# Mutating a minibinder against a putative Fis-like DNA-binding protein

Target, a putative Fis-like DNA-binding protein from Gammaproteobacteria: MDVPSFEQEQSGEPASSGNLASGCVLAESVRNALDQYFETLDGQSSHDLYALVMNEVERPLLACVLERCNGNQSRAAALLGLNRATLRKKLRAHGLISENGHGNGNGAQR

Starting minibinder, 75 residues: MSKKERLDKFLRNIENLAKEILRRAREAGQKPSADDYTAIAIIILLHRVAARVLGFDPEEYAEDYRKIFEILELN

Here is the predicted structure of the unmutated complex.
């Protein structure tokens, strides 16, 4: 159950029954995506790959859950399994709240 | 190749993967699986990160990403 490989013929394996574990499929997808990522960077360094990847997932996750909770950070924190202080820090970091009290506070809120 | 050309090549590779997924699903008499959609989403996520690192706004590709997902919905 491998994800098809980009631009490669994967013909080295003997004819055997396929790779059936779903974790193997996901891991192949991540590997393929990272191969394309690094090829596209063409040697340009990025020291923040972990944070960049996680922020791309985290931003829509937090935005959607907060919207579902009608902006209620306590409800959103409960739904996400985060303490409220952690959620507020993340929301401020992603620009998803501006002046909502206990955030990281570049604004007028305390 | 320029940074933009490399990003556009990456995008074409994602499109080609989506087409291959659809082709294989049709040969099996099936629709693309949830795992197939997840694979496309992961690769698009890395394209977005690559765009940011190379100095481009990933939202410039938003329509392209939408079209790639539409490939998976073809009959």
């Amino acid at each position: 159950m491998d994800v098809p490989s980009f631009e490669q013929e994967q013909s080295g394996e003997p004819a055997s029954s396929g790779n059936l574990a779903s974790g193997c499929v996901l891991a192949e997808s991540v590997r393929n995506a990272l191969d394309q990522y690094f090829e596209t960077l063409d040697g340009q360094s990025s020291h923040d790959l972990y944070a960049l990847v996680m922020n791309e997932v985290e931003r829509p996750l937090l935005a959607c859950v907060l919207e579902r909770c009608n902006g209620n950070q306590s409800r959103a924190a409960a739904l996400l399994g985060l303490n409220r202080a952690t959620l507020r820090k993340k929301l401020r970091a992603h620009g998803l709240i501006s002046e909502n009290g206990h955030g990281n506070g570049n604004g007028a809120q305390r | 190749m320029s940074k933009k050309e490399r990003l556009d090549k990456f995008l074409r590779n994602i499109e080609n993967l989506a087409k291959e997924i659809l082709r294989r699903a049709r040969e099996a008499g099936q629709k693309p699986s949830a795992d197939d959609y997840t694979a496309i989403a992961i690769i698009i996520l890395l394209h977005r990160v690559a765009a940011r690192v190379l100095g481009f706004d990933p939202e410039e590709y938003a329509e392209d990403y939408r079209k790639i997902f539409e490939i998976l919905e073809l009959n």

The site on the target comprised two helical stretches, Val25 to Leu41 and Leu49 to Arg59, and the loop between them. Binder helix 1 lay against target Gln36, Tyr37, Glu39 and Thr40. Binder helix 2 covered a largely nonpolar surface including target Val30, Ala33, Leu34 and Val53, bordered by Glu56 and Arg59. All structures and effects on binding here were computed, so they are plausible guesses rather than measurements.

## 1. I42R

Ile42, on binder helix 2, rested against target Ser29 and Val30. Carrying I42R, the modelled complex appeared far less stable than that of the parent, the starting design. No reliable binding arrangement emerged, probably because a long, charged side chain could not settle on this mostly nonpolar patch. The mutation was dropped.

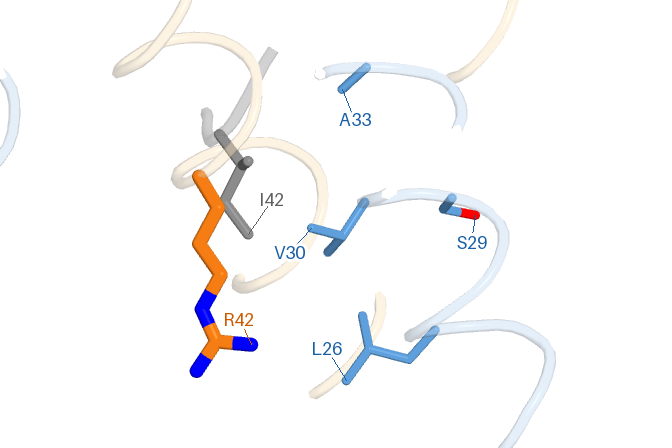
I42R with target Leu26, Ser29, Val30 and Ala33, showing the old side chain in gray, the new one in orange and target residues in blue. Dashes in these pictures mark polar contacts in a single prediction; the description keeps to bonds found in a majority of the models.

## 2. R6A+L17F+I42L

On helix 1, Arg6 hydrogen-bonded to the target's Thr40 backbone and lay against Thr40 and Asp42, while Leu17 grazed target Asn32. Ile42 met target Ser29 and Val30. R6A+L17F+I42L was predicted to be detrimental to binding relative to the parent.

Ala6 lost the hydrogen bond, Phe17 found no lasting contact, and Leu42 only skimmed its patch. Looser contact at positions 6 and 42 may both have contributed. The parent stayed.

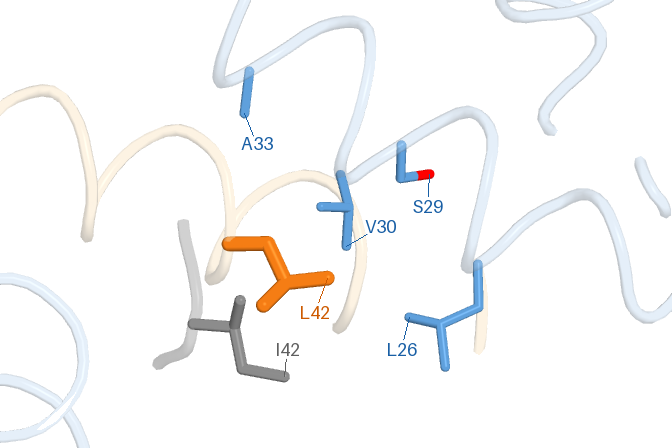
I42L with target Leu26, Ser29, Val30 and Ala33.

## 3. L46F

Leu46, on helix 2, sat against target Ala33, Leu34 and Tyr37. The sequence containing L46F was predicted to bind more tightly and became the parent.

Phe46 kept those partners and also reached target Val53. The binder shifted, bringing its Arg48 against target Glu56, while Leu7 loosened from target Thr40 and Lys9 lost its salt bridge to target Glu39. The larger ring probably filled the nonpolar space between the target helices more completely.

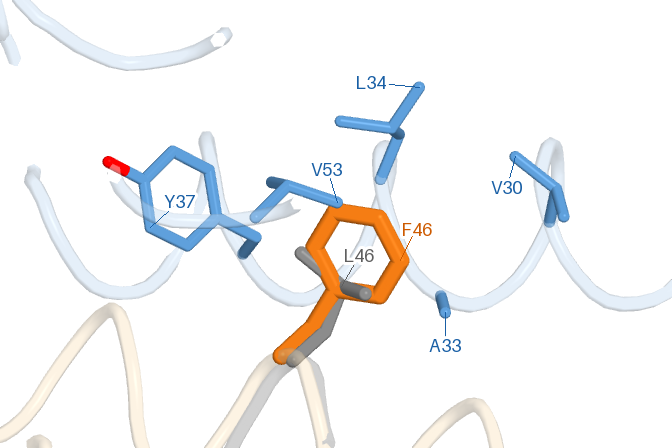
L46F with target Val30, Ala33, Leu34, Tyr37 and Val53.

## 4. L45I+V53Q

On helix 2, Leu45 touched target Val53 and Glu56. The binder's own Val53 met target Leu41 and Ser46, and its backbone bonded to target Gln44. With L45I+V53Q made, the binder was expected to bind better, and both mutations were carried forward.

Ile45 retained only the Glu56 contact. Gln53 kept the Gln44 bond and added hydrogen bonds to target Tyr37, Ser46 and the His47 backbone. An amide plausibly suited the loop's polar groups, although neither mutation was tested alone.

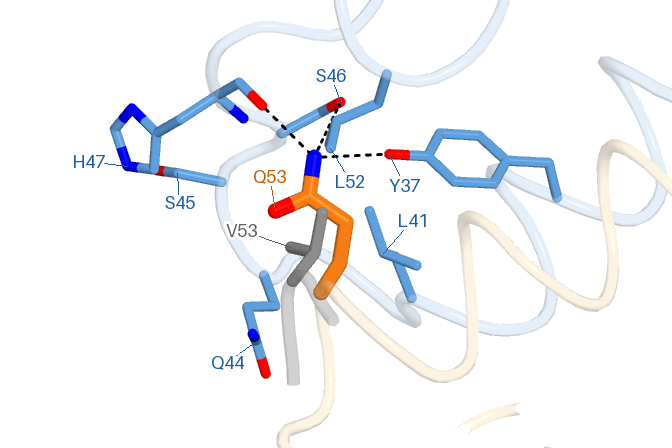
V53Q with target Tyr37, Leu41, Gln44, Ser46, His47 and Leu52.

## 5. R48H

Arg48, on helix 2, lay along target Glu56 and formed a salt bridge with it, near the like charge of target Arg59. For the binder carrying R48H, predicted association was strongly disfavored relative to the parent.

His48 scarcely reached Glu56, and binder Ile42 drew away from target Ser29. Histidine, shorter and mostly uncharged, presumably could not replace arginine's reach and charge. Arg48 was retained.

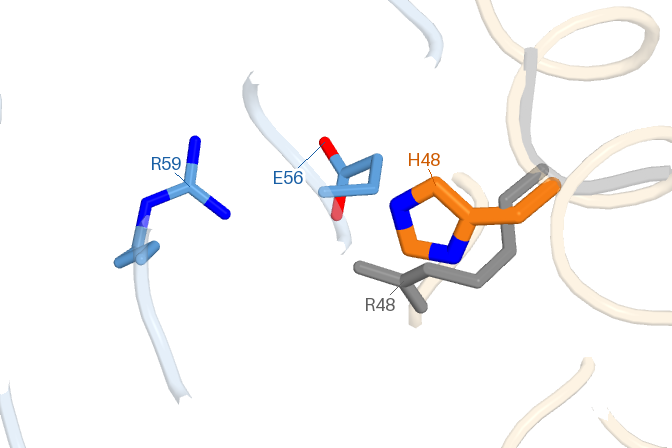
R48H with target Glu56 and Arg59.

## 6. F46H+L54V

Phe46 contacted target Ala33, Leu34, Tyr37 and Val53, and Leu54, farther along helix 2, touched target Leu41. When the binder took on F46H+L54V, its computed engagement with the target was severely impaired.

Val54 still met Leu41, but His46 lost Tyr37, and binder Arg6 and Phe10 loosened from target Thr40. A smaller, polar ring in a nonpolar site was a likely cause, though L54V may have contributed. Neither was kept.

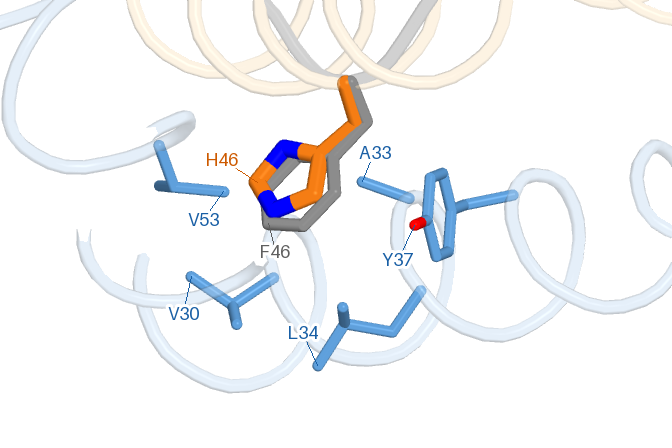
F46H with target Val30, Ala33, Leu34, Tyr37 and Val53.

## 7. I42V+R48Q

In this parent, Ile42 covered target Leu26, Ser29 and Val30, and Arg48 paired with target Glu56. Carrying I42V+R48Q, the modelled complex appeared much less stable than the parent's.

Val42 fell short of Leu26. Gln48 touched Glu56 without a salt bridge, and binder Ile45 lost its contact there. Reduced packing and lost charge pairing could each have been costly, and the design was set aside.

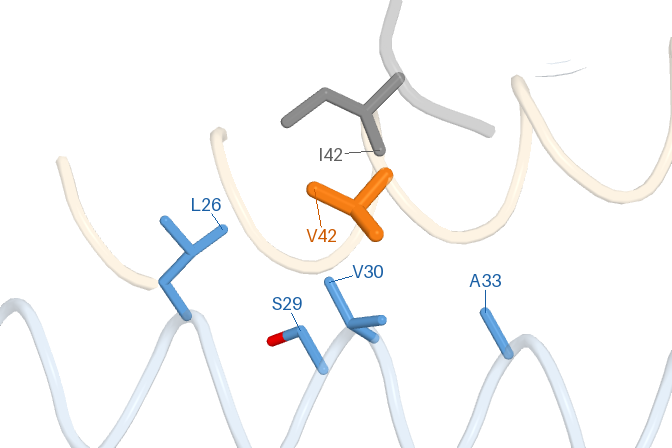
I42V with target Leu26, Ser29, Val30 and Ala33.

## 8. F10G+Q53N

Phe10, on helix 1, leaned on target Gln36 and Thr40, while Gln53 bonded to the target's Tyr37 and loop. F10G+Q53N was predicted to be roughly neutral for binding, and the parent stayed.

Gly10 only brushed Thr40. Asn53 lost the bonds to target Gln44 and Ser46 but bonded to Tyr37 and His47. Binder Ile43 and Leu54 gained contacts with target Gln36 and Gln44, respectively. Either the Phe10 ring mattered little, or these adjustments offset its loss.

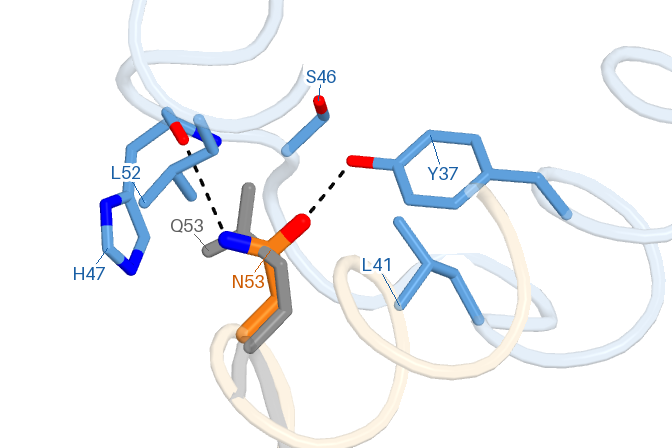
Q53N with target Tyr37, Leu41, Ser46, His47 and Leu52.

## 9. A39L+F46H

Ala39, on helix 2, lightly touched target Ser29, and Phe46 spanned target Ala33, Leu34, Tyr37 and Val53. The sequence containing A39L+F46H was predicted to bind far more loosely and was dropped.

Leu39 settled against Ser29, while His46 again lost Tyr37. Two large setbacks sharing F46H suggested that histidine suited this site poorly, although it was never tried alone.

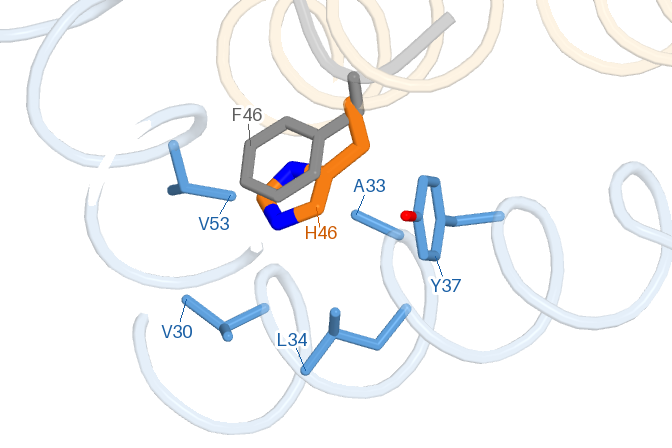
F46H with target Val30, Ala33, Leu34, Tyr37 and Val53.

## 10. F10Y+A50G+R52Q

Phe10 met target Gln36 and Thr40. On helix 2, Ala50 touched target Tyr37, and Arg52 formed a salt bridge with target Glu56. With F10Y+A50G+R52Q made, the binder was expected to bind much worse.

Tyr10 hydrogen-bonded to the target's Ala33 backbone but left Thr40, Gly50 hardly touched Tyr37, and Gln52 replaced the salt bridge with a hydrogen bond. These contacts did not single out a cause. The parent was retained.

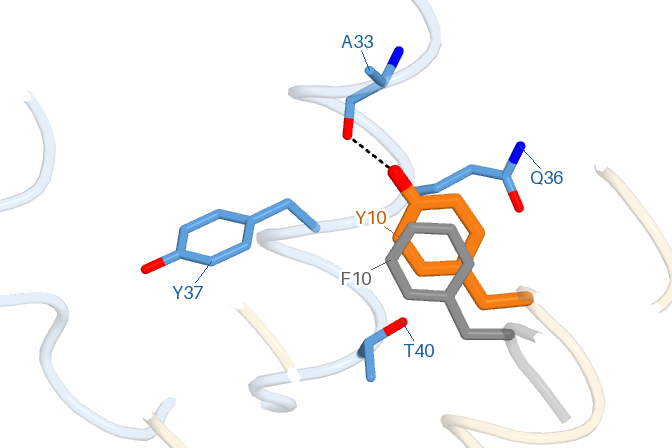
F10Y with target Ala33, Gln36, Tyr37 and Thr40.

## 11. R52Y

Binder Arg52 paired with target Glu56 while lying close to target Arg59. For the binder carrying R52Y, predicted association was about on par with the parent, which was kept.

Tyr52 gave up the salt bridge and lay against target Leu52, while binder Ile45 and Leu54 picked up target Val53 and Thr40, respectively. New packing and relief from Arg59 repulsion may have balanced the lost attraction.

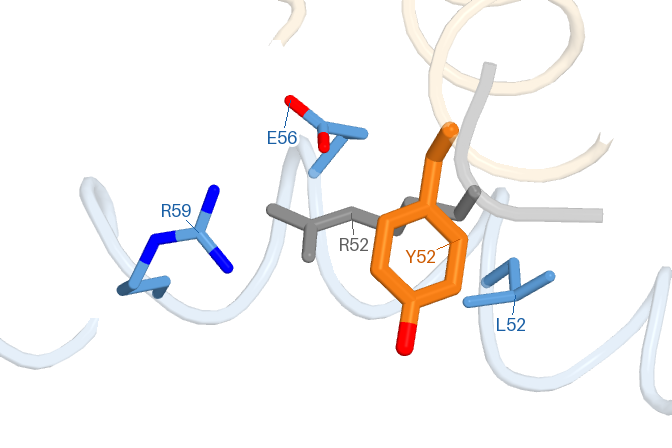
R52Y with target Leu52, Glu56 and Arg59.

## 12. S33W+I42K

Ser33, in a binder loop, had no consistent partner, whereas Ile42 covered target Leu26, Ser29 and Val30. When the binder took on S33W+I42K, its predicted engagement was greatly impaired.

The binder could not be placed on the target with any certainty. The resemblance to I42R pointed to the positive charge at position 42, though an effect of Trp33 could not be excluded. Both mutations were discarded.

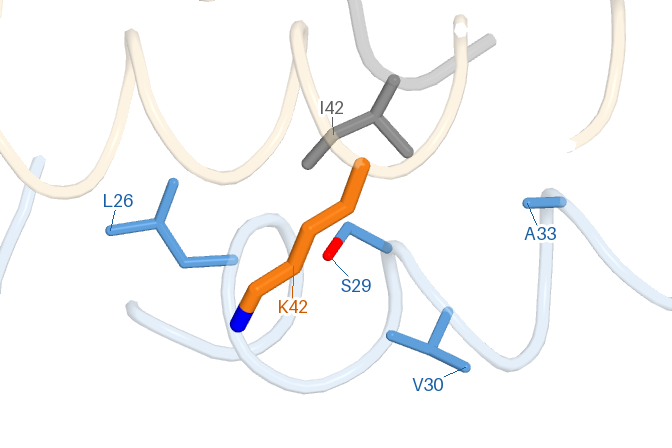
I42K with target Leu26, Ser29, Val30 and Ala33.

## 13. R6Q+L7V+K9L

On helix 1, Arg6 engaged target Thr40 and Asp42, while Leu7 and Lys9 grazed target Thr40 and Glu39, respectively. Carrying R6Q+L7V+K9L, the modelled complex appeared less stable than the parent's.

Gln6 kept the Thr40 backbone bond and added one to target Gln44, but left Asp42. Val7 and Leu9 made no lasting contact, and binder Gln53 lost its bonds to target Gln44 and Ser46. Removing positive charges beside an acidic stretch, or disturbing the loop contacts, may have been responsible. The parent stayed.

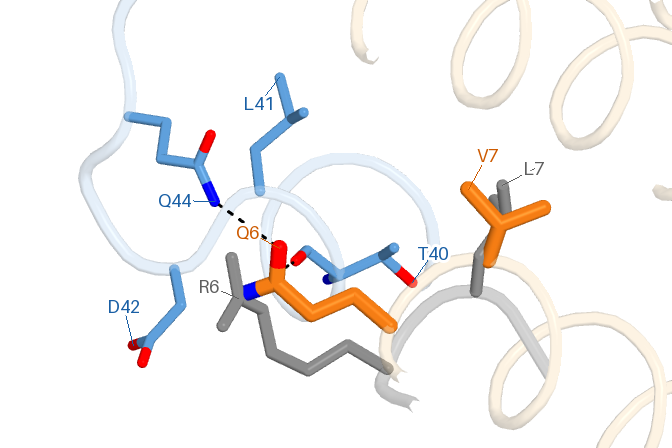
R6Q+L7V with target Thr40, Leu41, Asp42 and Gln44.

## 14. Q53R

Binder Gln53 hydrogen-bonded to target Tyr37, Ser46 and the His47 backbone. Q53R was predicted to be detrimental to binding relative to the parent and was not kept.

Arg53 lost those bonds and reached the target's Ser45 backbone instead. The longer side chain apparently could not link Tyr37 to the loop as glutamine and asparagine had.

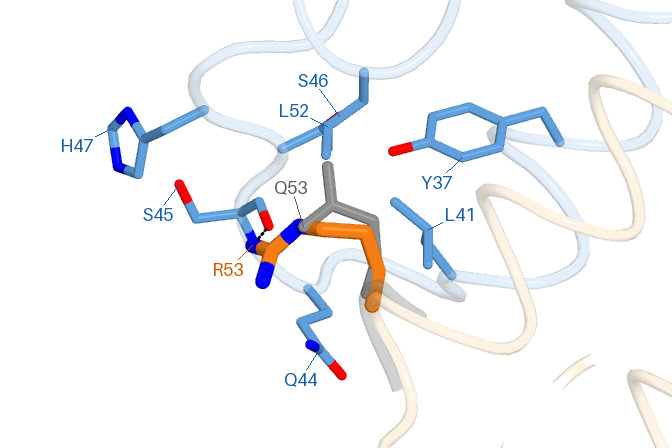
Q53R with target Tyr37, Gln44, Ser45, Ser46, His47 and Leu52.

## 15. L17K+I43G+A50G

Leu17 had no stable target contact. On helix 2, Ile43 rested on target Ala33 and Ala50 on target Tyr37. The sequence containing L17K+I43G+A50G was predicted to bind more tightly and became the parent.

Lys17 just reached target Asn32, both glycines only grazed the former partners, and binder Gln53 moved its packing from target Tyr37 and Leu52 to Leu41. The contacts did not readily explain the gain. Smaller residues may have let helix 2 settle differently, but no single mutation could be credited.

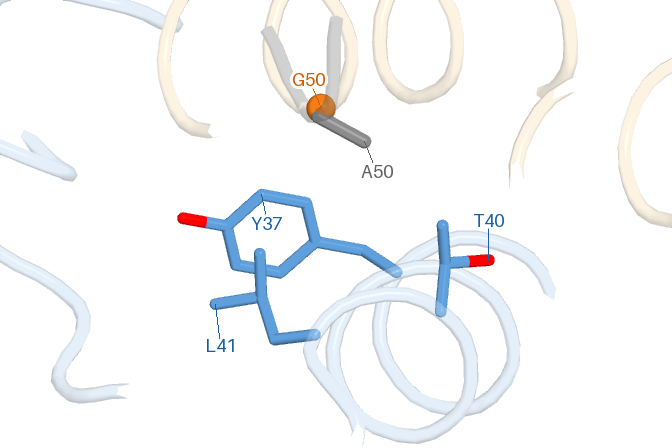
A50G with target Tyr37, Thr40 and Leu41.

## 16. R52K

Binder Arg52 still paired with target Glu56 near target Arg59. With R52K made, the binder was expected to bind about equally well, and the parent stayed.

Lys52 reproduced both the salt bridge and the proximity to Arg59, although binder Ile42 lost target Leu26. The two positive side chains seemed largely interchangeable here.

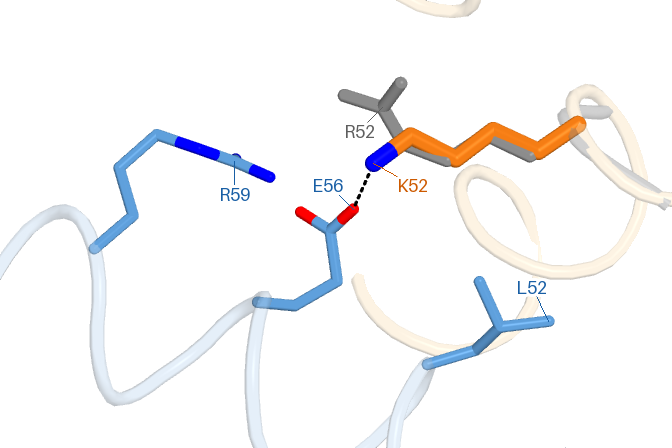
R52K with target Leu52, Glu56 and Arg59.

## 17. R6T+R52Y

Arg6 contacted target Thr40 and Asp42, and Arg52 paired with target Glu56. For the binder carrying R6T+R52Y, computed association was disfavored relative to the parent.

Thr6 kept the Thr40 contacts but missed Asp42, and Tyr52 again lay on target Leu52. Because R52Y alone had been about neutral, the shorter residue at position 6 was the likelier cause, although that comparison involved an earlier parent. Neither mutation was kept.

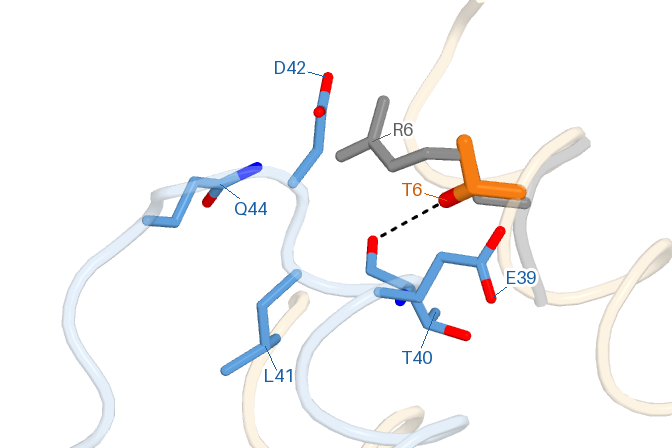
R6T with target Glu39, Thr40, Leu41, Asp42 and Gln44.

## 18. R6T+R52E

Arg6 lay against target Thr40 and Asp42, and Arg52 held its salt bridge to target Glu56. When the binder took on R6T+R52E, its predicted engagement was severely impaired, and the parent stayed.

Thr6 behaved as before, while Glu52 placed a negative charge beside Glu56. This design differed from the previous one only at position 52, so repulsion plausibly explained the larger loss.

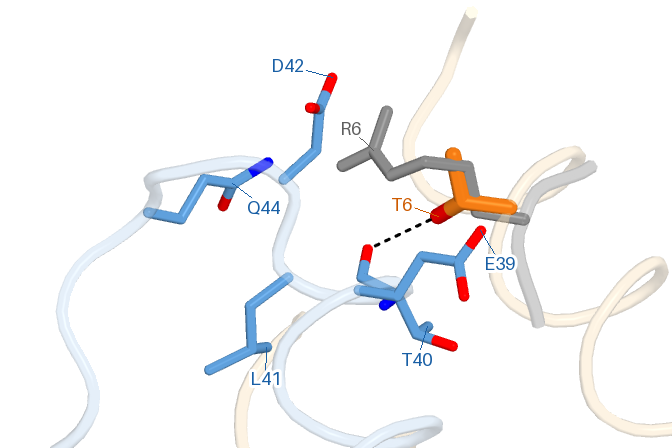
R6T with target Glu39, Thr40, Leu41, Asp42 and Gln44.

## The best design and what the predictions favored

Design 15, carrying L17K+I43G+L45I+L46F+A50G+V53Q relative to the start, was the best overall. It was predicted to bind far better than the starting design, and its interface was modelled with confidence.

Final sequence: MSKKERLDKFLRNIENKAKEILRRAREAGQKPSADDYTAIAIGIIFHRVGARQLGFDPEEYAEDYRKIFEILELN

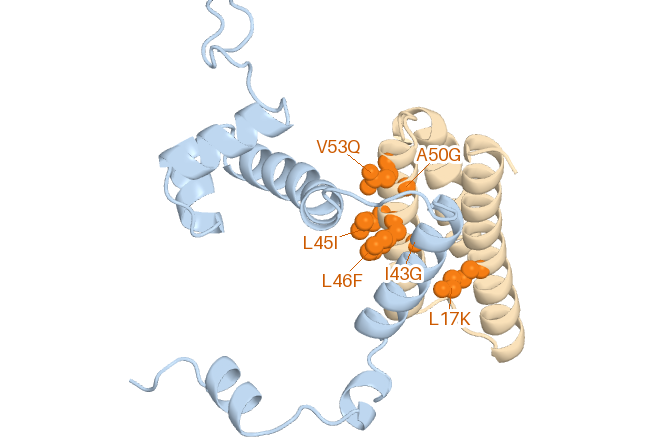
The whole final complex, with the target in pale blue, the binder in pale orange and side chains that differ from the start as orange spheres.

The predictions favored a nonpolar core on binder helix 2. Isoleucine at position 42 fitted target Leu26, Ser29 and Val30, and phenylalanine at 46 spanned target Ala33, Leu34, Tyr37 and Val53, giving the only gain traced to a single mutation. Binder Ile45 and Val49 extended this surface, though Val49 was never varied.

Around that core, they favored arginine at 48 to pair with target Glu56, an amide at 53 to link target Tyr37 with the loop, and probably arginine at 6 to reach target Thr40 and Asp42. Binder position 52 accepted arginine, lysine or tyrosine. Glycines at 43 and 50 were favored as a set with Lys17, with their separate effects unknown.

The predictions argued against positive charge at binder position 42, histidine at 46 or 48, glutamate at 52 and arginine at 53. Even leucine or valine at 42, glutamine at 48 and shorter residues at 6 appeared only in designs predicted to bind worse, although always alongside other mutations.